Editing an antibody against a YqcC-like protein

The target is a YqcC-like domain-containing protein from Oceanospirillales.

Target sequence (residues written without a prefix): MVYRENIASYEQVELALQSLQQEMHRSGHWSELGISVEALASEQPFCLDAMNFSQWLQFVFIPNMQALIDAKQILPSLTKGQGIEPMASEFYKNTTADQAVITVIRQLDDLLQD

Starting antibody Fv (heavy chain H: and light chain L:, each numbered sequentially): VH: QVQLQESGPGLVKPSETLSLTCTVSGFFLLFYAGHWVRQAPGKGLEWLGVIKYGGPPTYNTPFTSRLTISVDTSKNQFSLKLSSVTAADTAVYYCARFDYYTLGHWGQGTLVTVSS VL: EIVLTQSPDFQSVTPKEKVTITCRASQSVSNYLHWYQQKPDQSPKLLIKHATTLESGIPSRFSGSGSGTDFTLTINSLEAEDAATYYCQQTKSKPRTFGQGTKLEIK

Here is the predicted structure of the unmutated complex.
Amino acid sequence: MVYRENIASYEQVELALQSLQQEMHRSGHWSELGISVEALASEQPFCLDAMNFSQWLQFVFIPNMQALIDAKQILPSLTKGQGIEPMASEFYKNTTADQAVITVIRQLDDLLQD
Amino acid sequence: QVQLQESGPGLVKPSETLSLTCTVSGFFLLFYAGHWVRQAPGKGLEWLGVIKYGGPPTYNTPFTSRLTISVDTSKNQFSLKLSSVTAADTAVYYCARFDYYTLGHWGQGTLVTVSS
Amino acid sequence: EIVLTQSPDFQSVTPKEKVTITCRASQSVSNYLHWYQQKPDQSPKLLIKHATTLESGIPSRFSGSGSGTDFTLTINSLEAEDAATYYCQQTKSKPRTFGQGTKLEIK
Repeated sequence: MVYRENIASYEQVELALQSLQQEMHRSGHWSELGISVEALASEQPFCLDAMNFSQWLQFVFIPNMQALIDAKQILPSLTKGQGIEPMASEFYKNTTADQAVITVIRQLDDLLQD
Repeated sequence: QVQLQESGPGLVKPSETLSLTCTVSGFFLLFYAGHWVRQAPGKGLEWLGVIKYGGPPTYNTPFTSRLTISVDTSKNQFSLKLSSVTAADTAVYYCARFDYYTLGHWGQGTLVTVSS
Repeated sequence: EIVLTQSPDFQSVTPKEKVTITCRASQSVSNYLHWYQQKPDQSPKLLIKHATTLESGIPSRFSGSGSGTDFTLTINSLEAEDAATYYCQQTKSKPRTFGQGTKLEIK
């Protein structure tokens, strides 16, 4: 069926999510604290009014992408500039330690682009 | 480009369930919330509710018992179901993307008539 | 819930005139008040965001002012294509609410 190409993309995206989580731990961007249900209900792009970008990656992006992969659901197809890399570049711009996180995010955007 | 398109039956019988789908392209509902807004003929805009993938929906108070908004990520769609409809539910139904605190992208709207 | 009351409900205006539409919130919405234009048989179109910021592509004859509870949309030198219904919307709190609308017609 149509999903044979998505299954191959699932492995690449899953490895990139694992790399992202690893790099976020290494760089100190993985929080030991939880996030409120109210923050998860934010309507703002990337929940900007209720959490920072690292929290959004940890509590929203990674878990929901993994759930889509686990359920064999269609992954998002993004128009250029509508992905996550522009936000990552702005948020992580000031340290060389964060460049590995940006690199993985750029890889994720590339995998999810039309 | 960012696009939203409403679809569903244009005619629904009283007491039945109105069901609409918004198909989105160019963005993912994990990143941006989707809204439903309706407009009865000759009347103003009425906000119905909002959903974002991975979060709970929120409904306008008068509709909490009749309205269900859901996301189908396998089709990049979000949907509206309004149960027990009456003639008062006749309206043009719009879906829209929530940008930074504003509804910057709208579908074309679809008229739903509730009639025997 | 926050009620938005627009004034006037309807206005018939001559081209080139200045038009002022007001929106009053039942409680403070800070600057989370936005203005939309809706022409007949079309979807609403965002004009002004955050009370005062002109959306890209909107003519400069449109401007917004106010904060808190009292807001104004101004059209300097009305054009024929500005005949439409105008809505304010608040996004400070849920539920999101719209004003009842102001219909502008050209004489």

All structures and binding effects here are computed, not measured, and may be mistaken.

What happens with H:D99T, in CDR-H3?

Result: The edit is predicted to be severely damaging compared with the starting design. The aspartate has no stable contact with the target, yet with threonine the antibody cannot be placed reliably. Contacts do not explain this, though the aspartate may help shape its loop.

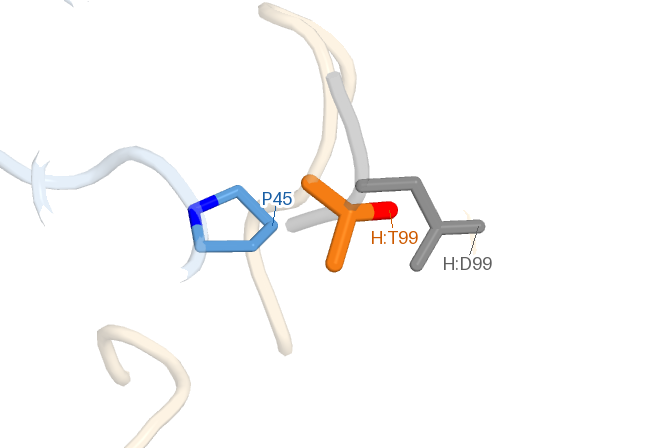
H:D99T beside target P45, with the old side chain gray, the new one orange and target residues blue. Only one of the repeated predictions is pictured each time, with dashes for its possible hydrogen bonds; the text goes by what most predictions agree on, which may be fewer bonds.

How does H:F27G, in CDR-H1, fare?

Result: It is predicted to be highly damaging. The phenylalanine only grazes target Q82, but the glycine candidate has no dependable binding position. Trading a large ring for a flexible residue may loosen the loop.

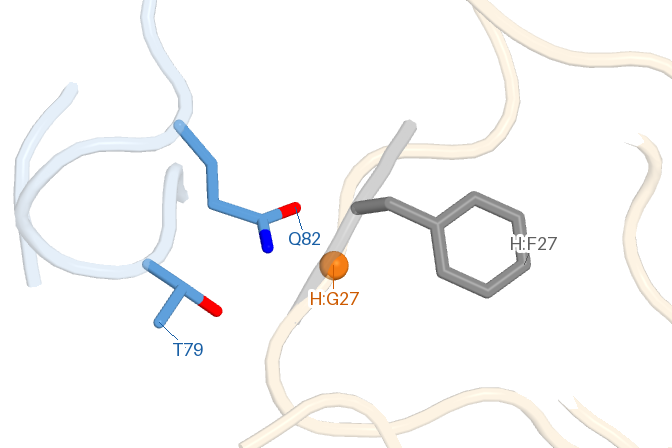
H:F27G with target T79 and Q82.

What about H:L30S, further along that loop?

Result: The prediction is strongly damaging. Leucine rests against target F61, N64 and M65, a largely hydrophobic helical patch. With serine, no convincing complex emerges, plausibly because a small polar side chain cannot cover that surface.

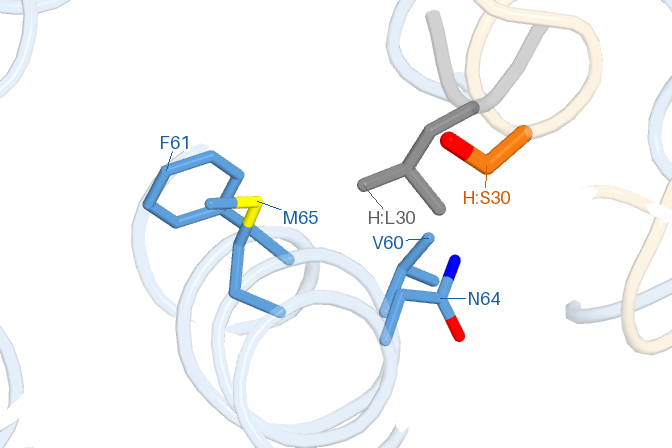
H:L30S with target V60, F61, N64 and M65.

What does H:G55Q do in CDR-H2?

Result: It is predicted to be tolerated, with no clear gain, so the start remains the current lead. Glycine just brushes target L40, whereas glutamine hydrogen-bonds to the backbone of target L40, A41 and S42 and lies against A41. Losses elsewhere may offset this, as H:L30 leaves target N64 and M65.

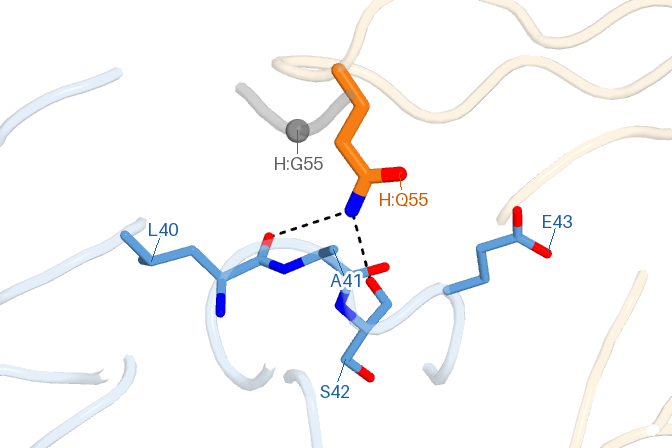
H:G55Q with target L40, A41, S42 and E43.

What if H:Y53F removes a hydroxyl from CDR-H2?

Result: The edit is predicted to be highly advantageous, and this candidate becomes the current lead. Tyrosine sits against target N64, while phenylalanine also reaches L68. The antibody shifts, bringing H:F28 onto target L78 and T79 in place of L68 and P76, and H:L30 onto P76 in place of N64. A fully nonpolar ring probably suits the leucine surface better.

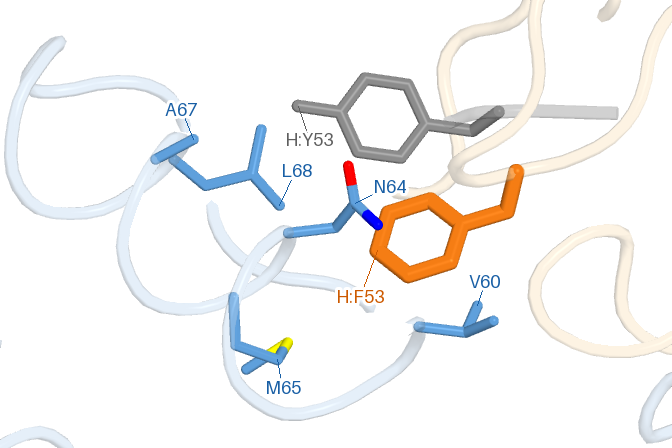
H:Y53F with target V60, N64, M65, A67 and L68.

How does the current lead respond to H:A33K, in CDR-H1?

Result: This is predicted to be severely damaging. Alanine fits against target E43, and with lysine the placement of the antibody becomes uncertain. A positive charge near glutamate looks attractive, but there may be no room for so long a side chain.

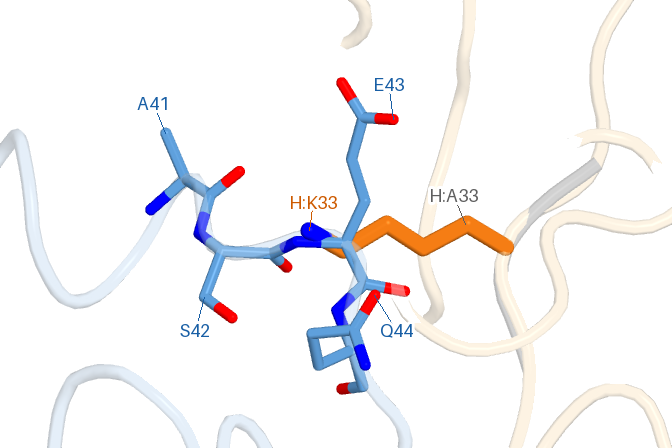
H:A33K laid onto the earlier design's pose, with target A41, S42, E43 and Q44.

What is the effect of H:F98I, in CDR-H3?

Result: It is predicted to be damaging. Both side chains touch target E43, but the antibody shifts, and among other changes H:K52 loses target A41. The flat ring may seat this region better than a branched side chain, although the contacts give no clear answer.

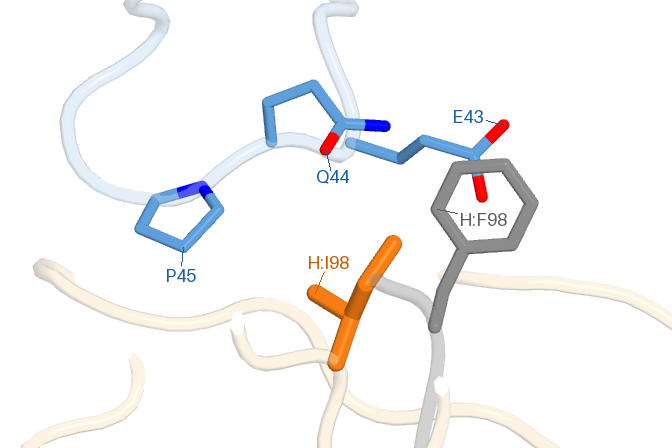
H:F98I with target E43, Q44 and P45.

How do H:F31M + H:G54T behave together?

Result: The pair is predicted to be strongly damaging. H:F31 nestles among target F46, W56, L78, G83 and I84. Methionine gains a backbone hydrogen bond with F46 but loses L78 and G83. H:G54 scarcely meets target N64, while threonine contacts L40 and V60 and hydrogen-bonds to the L40 backbone. The antibody also moves. Poorer filling of the hydrophobic pocket is a plausible cause, but neither edit can be blamed alone.

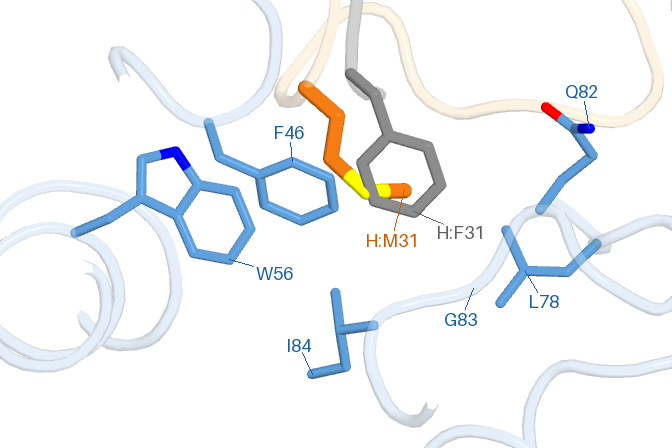
H:F31M with target F46, W56, L78, Q82, G83 and I84.

What follows from H:Y100I, in CDR-H3?

Result: A highly damaging effect is predicted. A backbone hydrogen bond between the tyrosine residue and target Q44 gives way to isoleucine packing against P45 and L48. Elsewhere H:F53 loses target L68, H:T73 loses P76 and H:D99 loses P45. The new hydrophobic contact apparently cannot repay these losses.

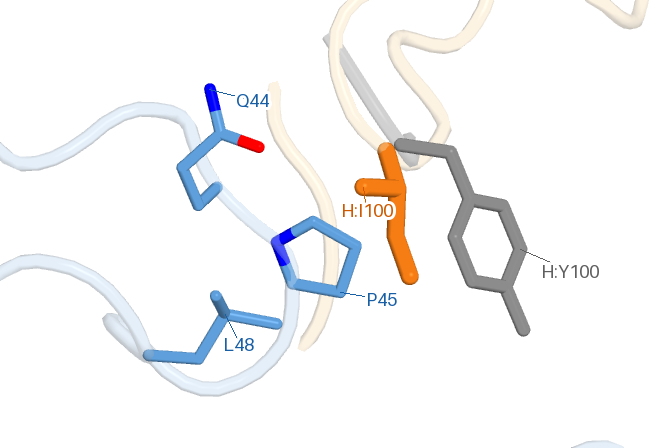
H:Y100I with the old binder laid onto the new pose, beside target Q44, P45 and L48.

What if H:F31Y adds a hydroxyl to CDR-H1?

Result: It is predicted to be severely damaging. Phenylalanine occupies the pocket around target F46, W56, L78 and I84, while the tyrosine candidate has no trustworthy bound arrangement. The hydroxyl may crowd the pocket or be buried without a hydrogen-bond partner.

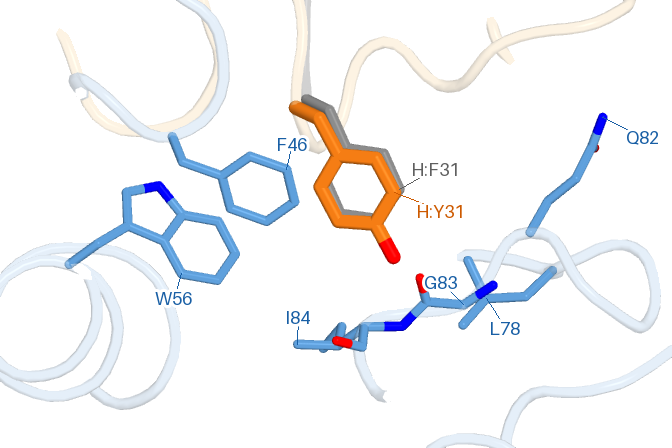
H:F31Y with target F46, W56, L78, Q82, G83 and I84.

How does H:F53I compare with the current lead?

Result: Isoleucine is predicted to be strongly damaging. It keeps target N64 but loses L68, and the antibody shifts, taking H:F28 off target L78 and T79. Alongside the tyrosine comparison, this suggests that the site needs both a nonpolar tip and the reach of a ring.

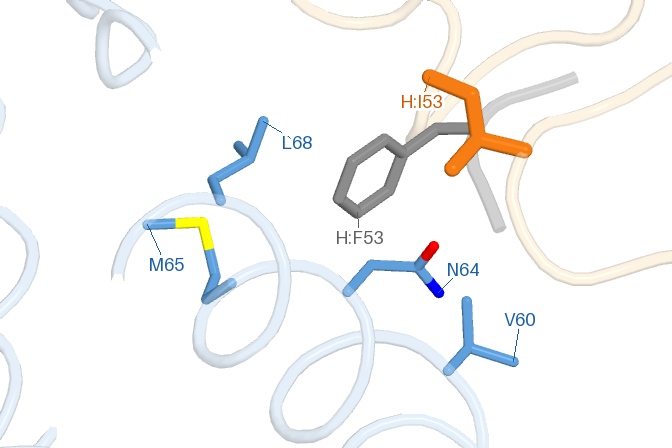
H:F53I with target V60, N64, M65 and L68.

What does H:F28S do in CDR-H1?

Result: It is predicted to be advantageous, and joins H:Y53F in the current lead. Phenylalanine lies across target S77, L78, T79 and Q82, whereas serine only skims L78. Lost contact does not explain a gain, but a small polar residue may sit more comfortably beside this mostly polar loop.

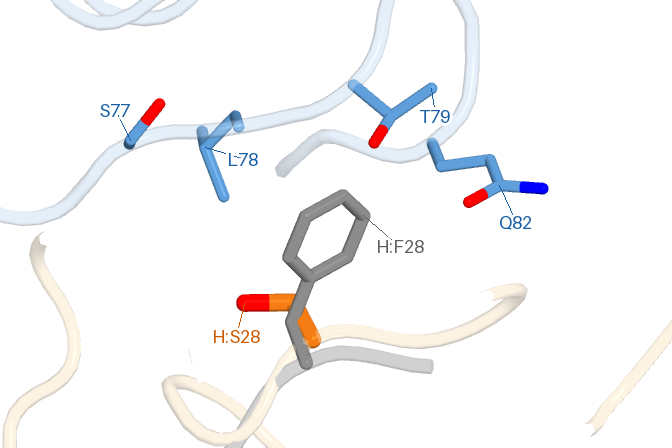
H:F28S with target S77, L78, T79 and Q82.

What about the pair H:Y32N + H:G54N?

Result: Together they are predicted to be highly damaging. Beforehand, H:Y32 leans on target P45 and H:G54 lightly touches N64. Afterwards, the complex is too uncertain to assign contacts. Losing the ring against proline or the backbone freedom of glycine could each matter, and this candidate cannot separate them.

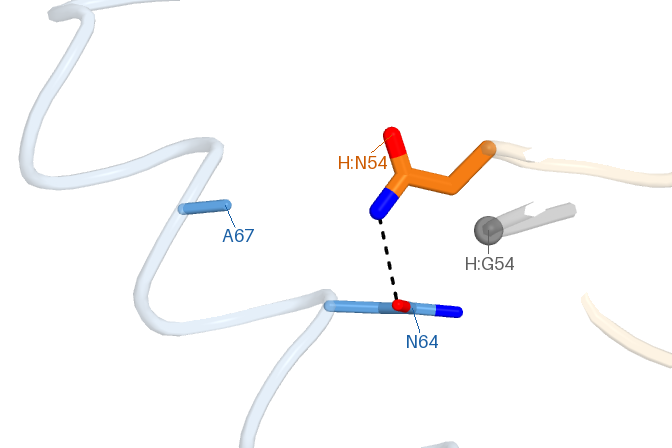
H:G54N with target N64 and A67.

How does H:T58S, in CDR-H2, fare?

Result: The edit is predicted to be tolerated, leaving things about level, and is not carried forward. Neither residue makes lasting contact with the target, which fits a small effect from removing a methyl group.

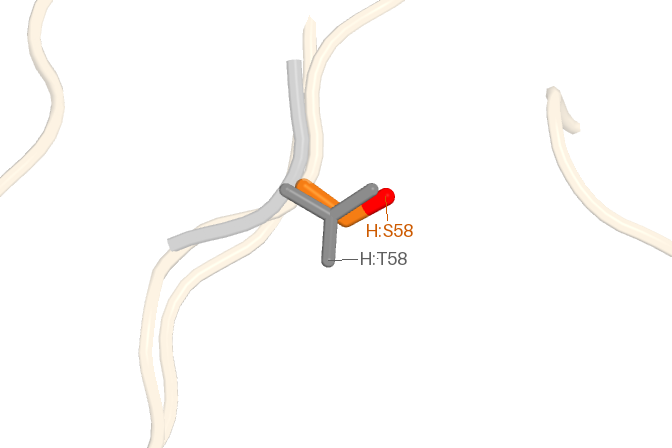
H:T58S, with no target residue close enough to draw.

What happens with H:Y32I?

Result: It is predicted to be severely damaging. Isoleucine still touches target P45, but its neighbors rearrange: H:L30 gains target F61 and I84, while H:F31 gains a backbone hydrogen bond with F46 and loses L78. Aromatic rings stack well on proline, so tyrosine may provide a fit, or support for the loop, that isoleucine cannot.

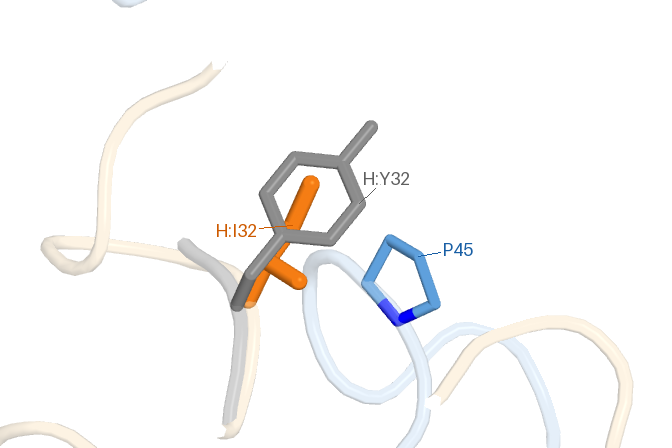
H:Y32I with target P45.

What comes of combining H:G55Q + H:T58S?

Result: The combination is predicted to be advantageous and becomes the current lead. Where glycine has no stable contact, H:Q55 hydrogen-bonds to the backbone of target L40, A41 and S42 and rests on A41. H:S58 comes just within reach of target E43. Elsewhere, H:F27 gains a backbone hydrogen bond to target Q82, H:K52 trades its bond to the L40 backbone for one to Q44, and H:A33 and H:H35 lose E43. Since H:T58S alone changes little on the same background, glutamine probably contributes. Its earlier neutral showing suggests that it needs the serine, the intervening edits or both.

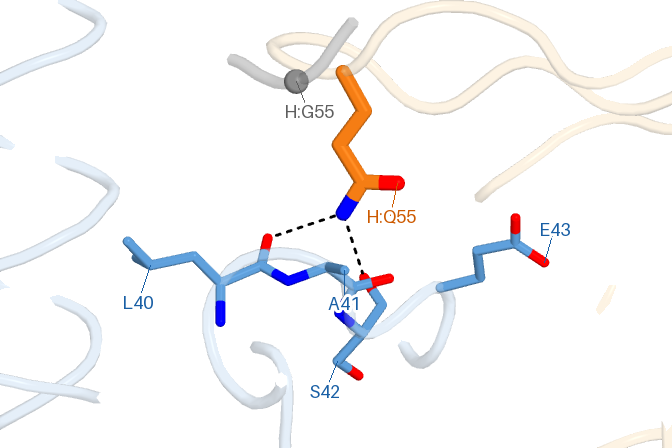
H:G55Q beside target L40, A41, S42 and E43.

This candidate is the best overall. It carries H:F28S + H:Y53F + H:G55Q + H:T58S, a set predicted to be highly advantageous over the start.

Final sequence: VH: QVQLQESGPGLVKPSETLSLTCTVSGFSLLFYAGHWVRQAPGKGLEWLGVIKFGQPPSYNTPFTSRLTISVDTSKNQFSLKLSSVTAADTAVYYCARFDYYTLGHWGQGTLVTVSS VL: EIVLTQSPDFQSVTPKEKVTITCRASQSVSNYLHWYQQKPDQSPKLLIKHATTLESGIPSRFSGSGSGTDFTLTINSLEAEDAATYYCQQTKSKPRTFGQGTKLEIK

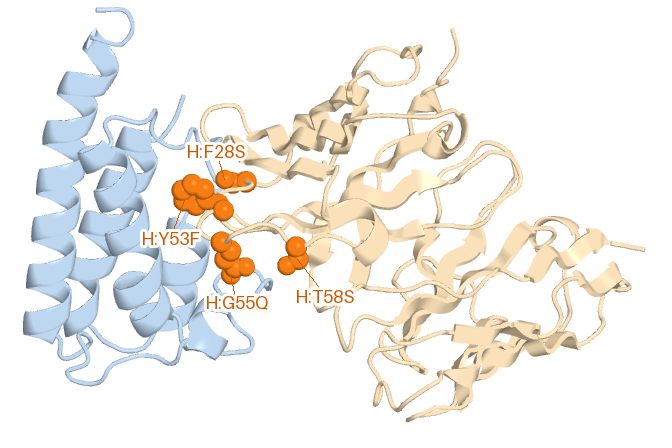
The whole final complex, with the target pale blue, the binder pale orange and side chains that differ from the start as orange spheres.

Against this target, the predictions favor aromatic rings at the hydrophobic sites. H:F31 fills the pocket around target F46, W56, L78 and I84, and H:F53 covers target N64 and L68. Both do better as phenylalanine than as tyrosine. H:Y32 on target P45, H:F98 on E43 and H:Y100 by Q44 all do better than isoleucine, while H:L30 does better than serine.

Along target residues L40 to D49, the favored design supplies polar partners. H:K52 and H:Q55 hydrogen-bond to the target backbone, H:Y100 and H:Y101 make backbone hydrogen bonds with Q44, and H:Y101 also bonds to D49. L:K94 and L:R96 form salt bridges with target E43, although no candidate tests them.

The predictions also favor small residues at H:S28 and H:A33, and argue against forcing a lysine into the latter position. They discourage treating H:F27 or H:D99 as expendable, since replacing either is predicted to be severely damaging even when it hardly meets the target.